# Replacements in a nanobody against a SHOCT domain-containing protein

Target, a SHOCT domain-containing protein: MSRHTFVGPAGVSVAIGWDRPLETFYVQVSRPDPEDPGECDTFIWKGLEPNELTSAAAAIEIATPHAALPTDLGNTLEMDRLKTLGVSDGEYQAEMKRRLFPK

Starting nanobody, numbered sequentially along the chain: QLQLVESGGGLVQAGGSMRLSCAASGTIRRYLMGWHRQAPGKQRELVAKIFKDIISYDDSVKGRFTISRDNTKNTVYLQMNSLKVEDTAVYYCAAAKQPDFEWDYWGQGTQVTVSS

Co-folded model of the target and the binder:
Amino acid sequence: MSRHTFVGPAGVSVAIGWDRPLETFYVQVSRPDPEDPGECDTFIWKGLEPNELTSAAAAIEIATPHAALPTDLGNTLEMDRLKTLGVSDGEYQAEMKRRLFPK
Amino acid sequence: QLQLVESGGGLVQAGGSMRLSCAASGTIRRYLMGWHRQAPGKQRELVAKIFKDIISYDDSVKGRFTISRDNTKNTVYLQMNSLKVEDTAVYYCAAAKQPDFEWDYWGQGTQVTVSS
């Protein structure tokens, strides 16, 4: 699983990466929680479902209104995904269990 | 720290319905909330999850189970309809803190037993 973070205006943060167990890119956009200072309020979260975002471009389209993103981010994200292609089915199933159950 | 307490489990006949509740000790609106279950001799599995308006179900329960939340009561629900014997398990409520995608808080579980 990969994670890249970027900061936008007014304390907005963007997290974007590749979730191997769900086989999706993901995007989280957060802001300081107006009702609970010191906490974050994630108001956009895409990539919660399997195969929801199958290209880096789809994830970047969601993220780009909220922060300045590097021009090479798409390539970086697709390389993150490609690095997981050699993982065995047994290792993939174990990773899914670790992400879905308590450690 | 967020504490979670499940209730509503018990014995039900196959084909019946049951509603589970998960009361949280604090606000749940910023958490990813989920229901998990563990049958005897099986691994714990995610059944349903909810984040704000985004809802997802395991294929084995789609169309039969409904997850919902009431942020004013800090409570998550699992409505279970058309219950089958294979739904027999301990059901756990869980919450995931952002941004690490891990289930950080767990309830103690409530037993659901579906009899034929």

All structures, and all gains, losses and unchanged outcomes, were computed rather than measured.

Variant 1. The starting binder, as the current lead, received L to F at position 32, F to I at 101 and E to D at 102. L32 had touched target W45 and L48, F101 target M1, Y26, W45 and R99, and E102 target K103. Predicted affinity was greatly lowered. No reliable pose emerged, leaving the cause unresolved.

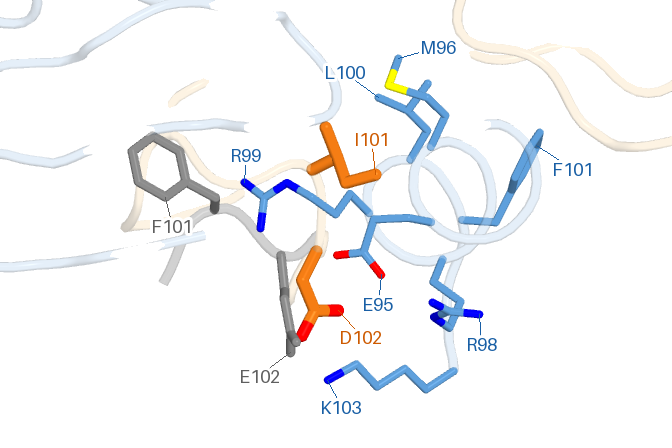
Binder replacements F to I at 101 and E to D at 102, overlaid on the earlier pose near target R99 and K103, with old side chains gray, new ones orange and target residues blue. The close-ups each come from a single predicted structure, whose polar contacts are dashed; the discussion ignores those that don't recur across predictions.

Variant 2. The binder replacements were R to Y at position 30, Q to E at 98 and D to A at 100. R30 had formed salt bridges with target D33 and D36, Q98 had hydrogen-bonded to target T42, and D100 had no stable partner. The variant roughly kept the current lead's predicted affinity. In a shifted pose, Y30 hydrogen-bonded to target D33 and E98 paired with target R3, perhaps offsetting the lost bonds.

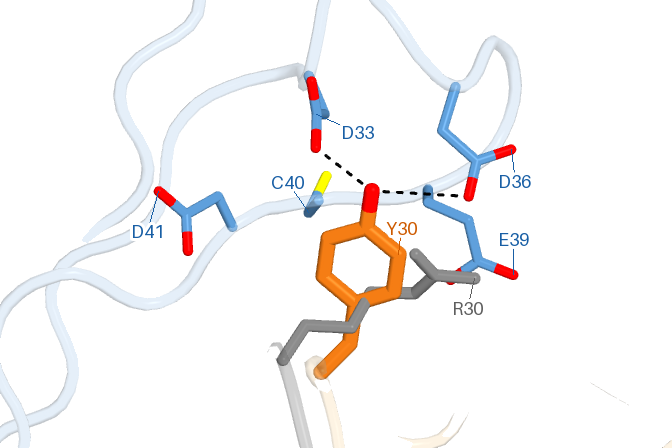
R to Y at binder position 30, near target D33, D36 and D41.

Variant 3. R to Y at position 30 was combined with F to W at 51 and P to A at 99. R30 had engaged the target's acidic loop, F51 target T42, W45 and L48, and P99 target R3. This did essentially nothing to modelled binding. W51 additionally reached target F43 and I44, and A99 met target Y26, Q28 and W45, so broader contact did not guarantee a gain.

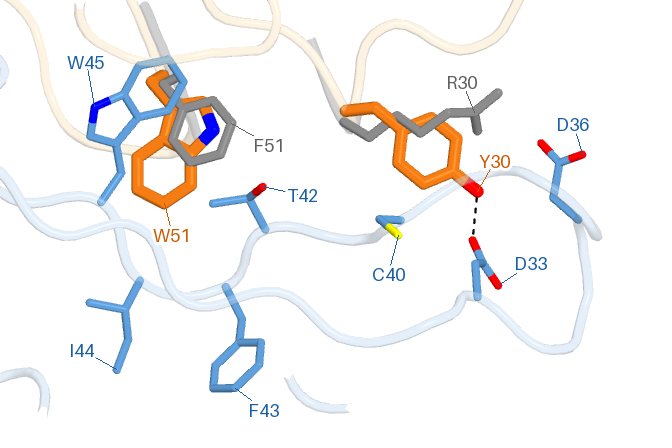
Binder replacements R to Y at 30 and F to W at 51, near target D33, F43 and W45.

Variant 4. The binder received R to S at position 29, I to R at 54 and P to A at 99. R29 had paired with target D33, E35 and D41, while I54 had touched target L48 and P99 target R3. With these introduced, predicted binding weakened. The pose shifted and S29 had no lasting contact. R54 paired with target E52 but left target L48 and approached target K46, so lost packing and charge repulsion may have contributed.

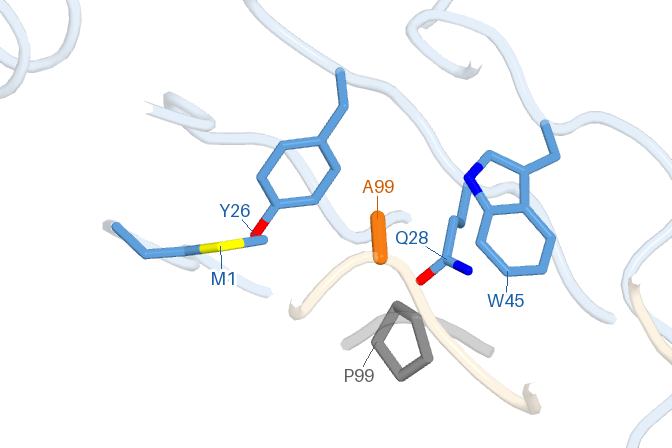
P to A at binder position 99, near target Y26 and W45, with the old binder overlaid on the new pose.

Variant 5. The replacements were K to V at position 49, K to N at 52 and F to Q at 101. K49 had bonded to the target's L48 backbone, K52 to target D41 and T42, and F101 had lain against target Y26 and W45. The modelled hold was far looser. No dependable pose resulted, possibly because polar anchors and aromatic packing were removed together.

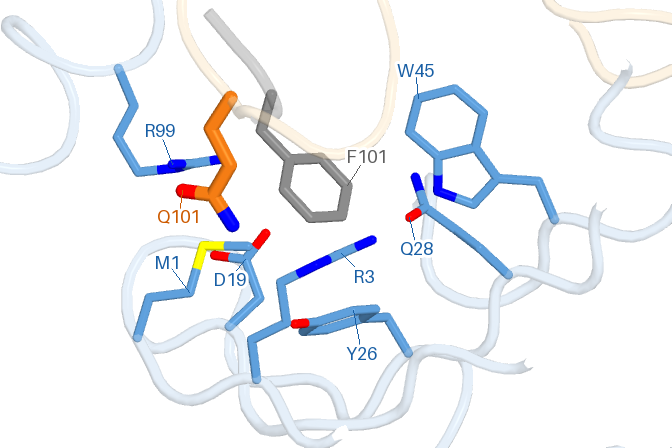
F to Q at binder position 101, overlaid on the earlier pose near target M1, Y26 and W45.

Variant 6. Three CDR3 replacements came together: P to A at position 99, F to L at 101 and E to D at 102. The old residues' target partners included R3, W45 and K103, respectively. Predicted binding held. L101 retained target M1 and Y26, while D102 only grazed target R99 and K103, suggesting that the ring and the salt bridge were dispensable.

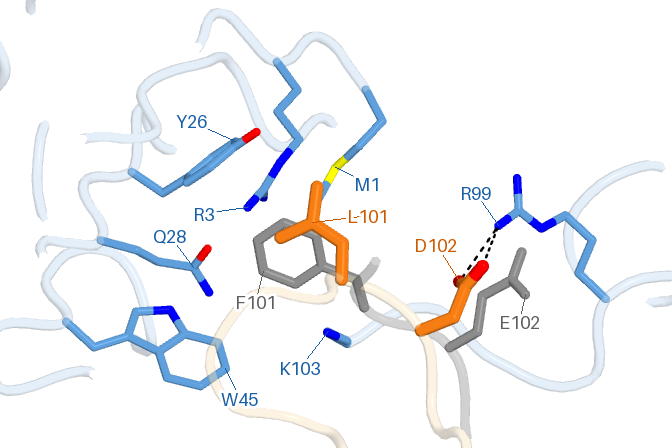
Binder replacements F to L at 101 and E to D at 102, near target M1, Y26 and K103.

Variant 7. The binder received R to K at position 29, L to G at 32 and I to W at 54. R29 had paired with target acids, and both L32 and I54 had touched target L48. Predicted affinity was sharply lowered. The binder could not be placed reliably; glycine, lacking a side chain, may have left a hydrophobic gap.

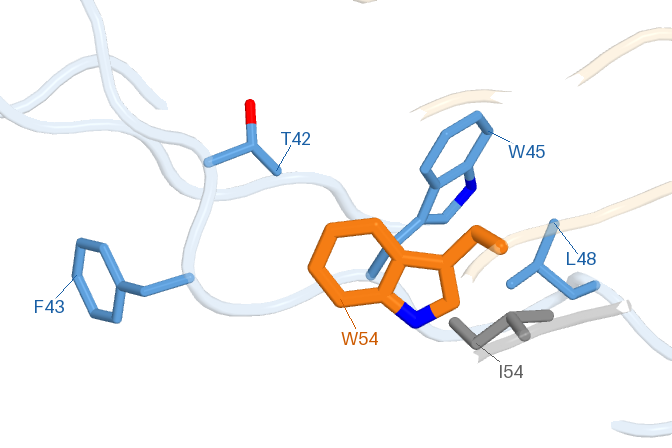
I to W at binder position 54, near target W45 and L48.

Variant 8. R to N at position 29 accompanied I to Y at 54 and F to W at 101. The old residues' target partners included D33, L48 and Y26, respectively. Predicted affinity stayed near that of the current lead. In a shifted pose, N29 had no stable partner, but Y54 hydrogen-bonded to target E49 while retaining L48, and W101 bonded to target D19, plausibly compensating.

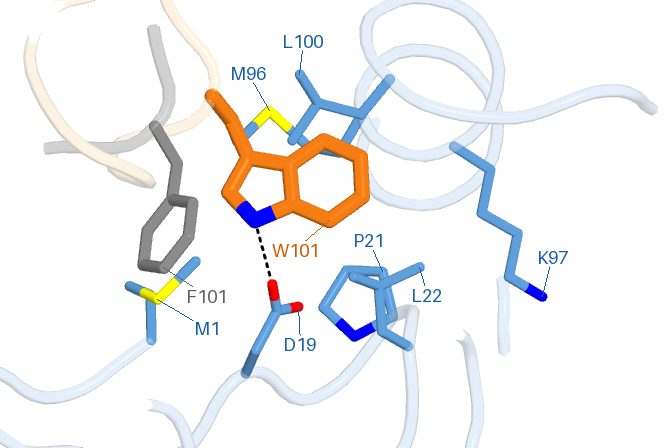
F to W at binder position 101, near target D19, P21 and L22, with the old binder overlaid on the new pose.

Variant 9. The replacements were K to I at position 52, Q to I at 98 and E to R at 102. The old residues had made polar bonds to target D41, T42 and K103, respectively. This greatly reduced modelled binding. No trustworthy pose emerged; lost bonds and a charge reversal near target K103 were possible causes.

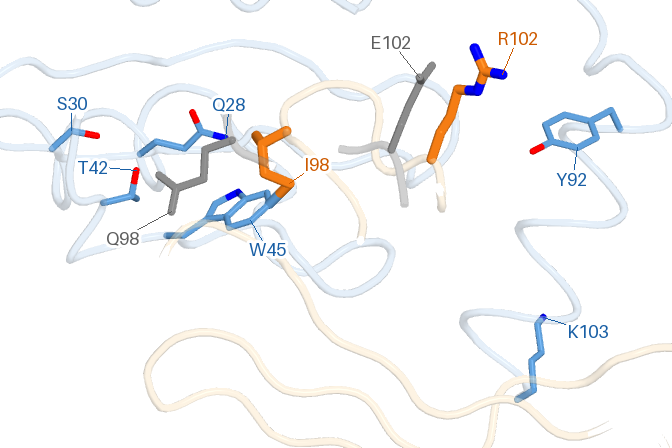
Binder replacements Q to I at 98 and E to R at 102, near target T42 and K103.

Variant 10. The binder received K to F at position 49, S to F at 56 and E to A at 102. These positions had contacted target L48, E49 and K103, respectively. With these introduced, predicted binding weakened severely. The pose was uncertain, but two bulky rings may have crowded the target's L48–E49 loop.

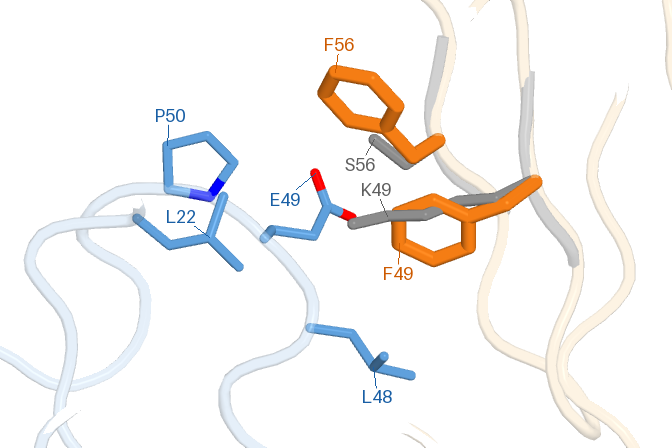
Binder replacements K to F at 49 and S to F at 56, overlaid on the earlier pose near target L48 and E49.

Variant 11. Q to E at position 98 joined P to A at 99 and D to A at 100. Q98 had bonded to target T42 and P99 to target R3, while D100 had no regular partner. The modelled hold was tighter, and this became the current lead. The pose shifted, E98 made backbone hydrogen bonds with target R3 and Q28, and both alanines made only light contact. CDR3 may have settled better, although no single replacement could be credited.

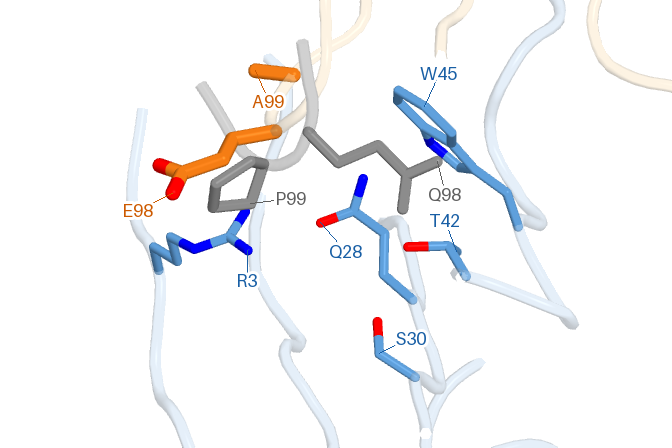
Binder replacements Q to E at 98 and P to A at 99, near target R3, Q28 and W45.

Variant 12. The new lead received R to Y at position 30, M to V at 33 and F to W at 51. R30 had paired with target D33 and D36, M33 had no persistent target contact, and F51 had touched target T42, W45 and L48. Predicted binding improved, and all three were carried forward. Y30 hydrogen-bonded to both aspartates, W51 added target F43 and I44, and V33 remained without a partner. Since Y30 and W51 brought no gain in variant 3, any benefit may have depended on V33 or the altered CDR3.

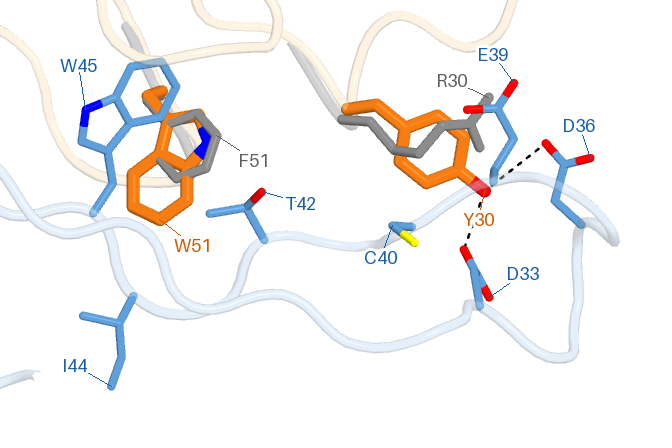
Binder replacements R to Y at 30 and F to W at 51, near target D33, D36, I44 and W45.

Variant 13. The sole replacement was E to Q at position 98, where the glutamate had rested against target R3. Predicted affinity was neither appreciably raised nor lowered, and the current lead kept E98. Q98 touched the same arginine, suggesting that negative charge was unnecessary here.

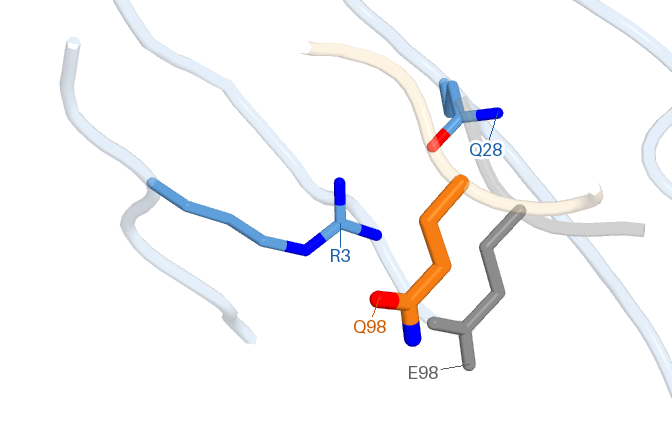
E to Q at binder position 98, near target R3 and Q28.

Variant 14. L to N at position 32 replaced a side chain lying against target W45 and L48. The variant lost much of its predicted affinity. N32 retained target W45 but not L48, and binder A99 lost contacts with target Y26 and Q28. A polar amide probably suited this hydrophobic patch poorly, and the position's sensitivity was consistent with variants 1 and 7.

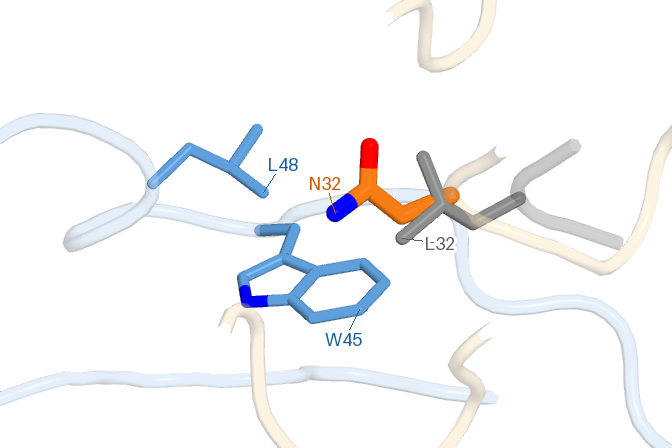
L to N at binder position 32, near target W45 and L48.

Variant 15. A to K at position 96 altered a residue that had only brushed target W45. This improved modelled binding, and the variant became the current lead. K96 also just grazed that tryptophan, while binder A99 gained a backbone hydrogen bond to target R3. The lysine's own contacts did not explain the gain; an indirect effect on CDR3 was possible.

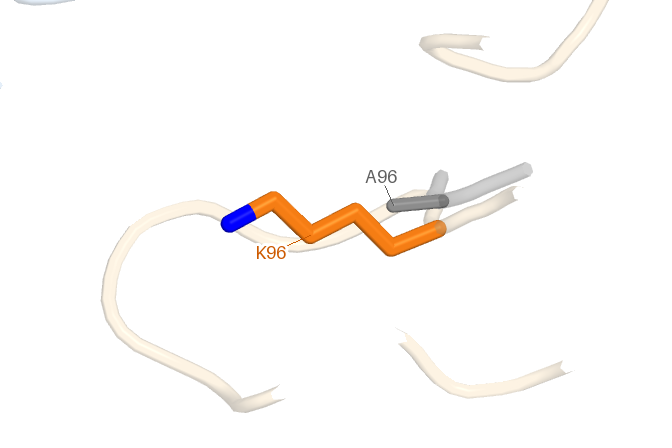
A to K at binder position 96, with no target residue close enough to draw.

Variant 16. The replacements were Y to R at position 30, L to Y at 32 and W to Y at 51. Y30 had bonded to target D33 and D36, while L32 and W51 had shared target W45 and L48. With these introduced, predicted binding weakened greatly. No credible pose remained, plausibly because the shared hydrophobic packing was disrupted.

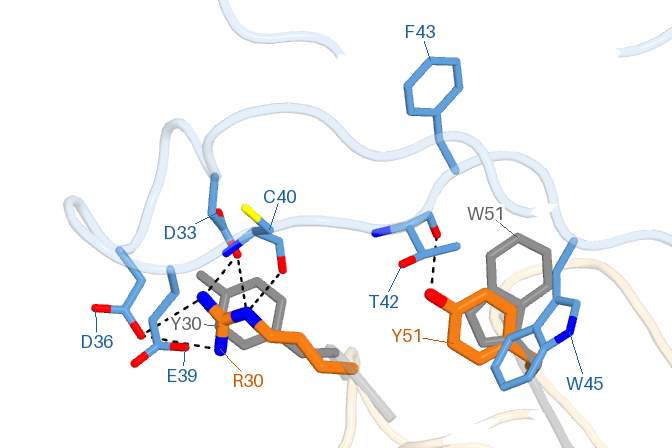
Binder replacements Y to R at 30 and W to Y at 51, near target D33, D36 and W45.

Variant 17. The binder received W to T at position 51, S to R at 56 and A to W at 100. W51 had covered target T42 through W45 and L48, S56 had bonded to target E49, and A100 had touched target D19 and Y26. The modelled hold was far looser. T51 retained only target L48, and W100 touched only target M1. Lost packing probably outweighed the new salt bridges, including one from R56 to target E49.

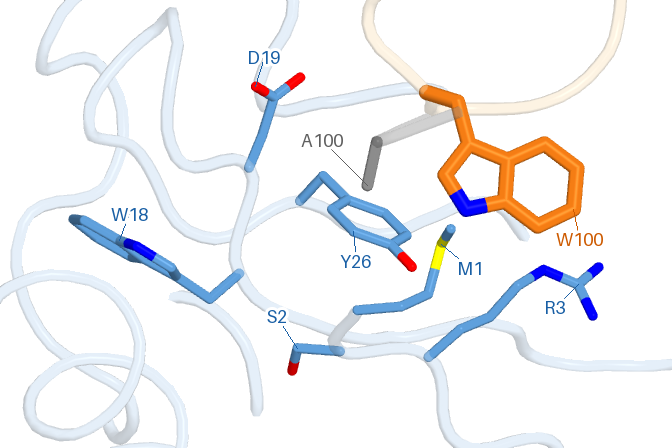
A to W at binder position 100, near target M1, D19 and Y26.

The best design was variant 15, predicted to bind far better than the start and carrying Y30, V33, W51, K96, E98, A99 and A100: QLQLVESGGGLVQAGGSMRLSCAASGTIRYYLVGWHRQAPGKQRELVAKIWKDIISYDDSVKGRFTISRDNTKNTVYLQMNSLKVEDTAVYYCAAKKEAAFEWDYWGQGTQVTVSS

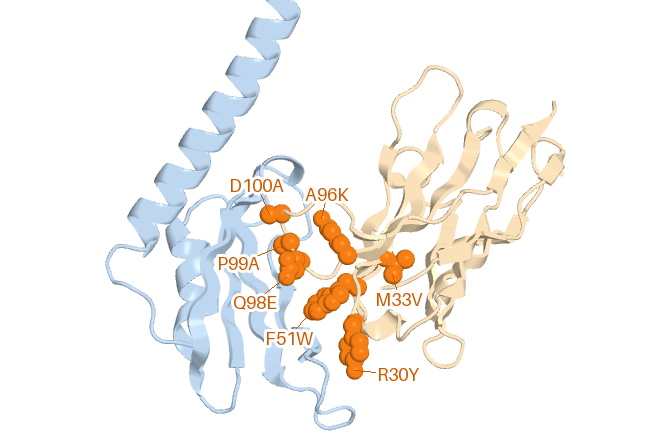
The final complex, with the target pale blue, the binder pale orange and side chains differing from the start as orange spheres.

The predictions favored hydrophobic cover for target W45 and L48, supplied by binder L32, W51 and I54. Leucine at 32 had the clearest support, since every variant replacing it fared far worse. The target's acidic stretch from D33 to D41 was met by hydrogen-bonding Y30 and positive R29, K52 and K97 on the binder, while binder K49 and S56 bonded to the target's L48–E49 loop. In CDR3, the favored combination had lysine at 96, glutamate or glutamine at 98, and alanines at 99 and 100 making backbone bonds with target R3, Q28 and D19. Leucine and tryptophan were tolerated at binder position 101 in earlier combinations.

The predictions argued most directly against a polar residue at binder position 32. On the weaker evidence of combined replacements, they also disfavored shrinking W51, removing K49 or K52, placing arginine at 54, and adding bulk at 56 or 100.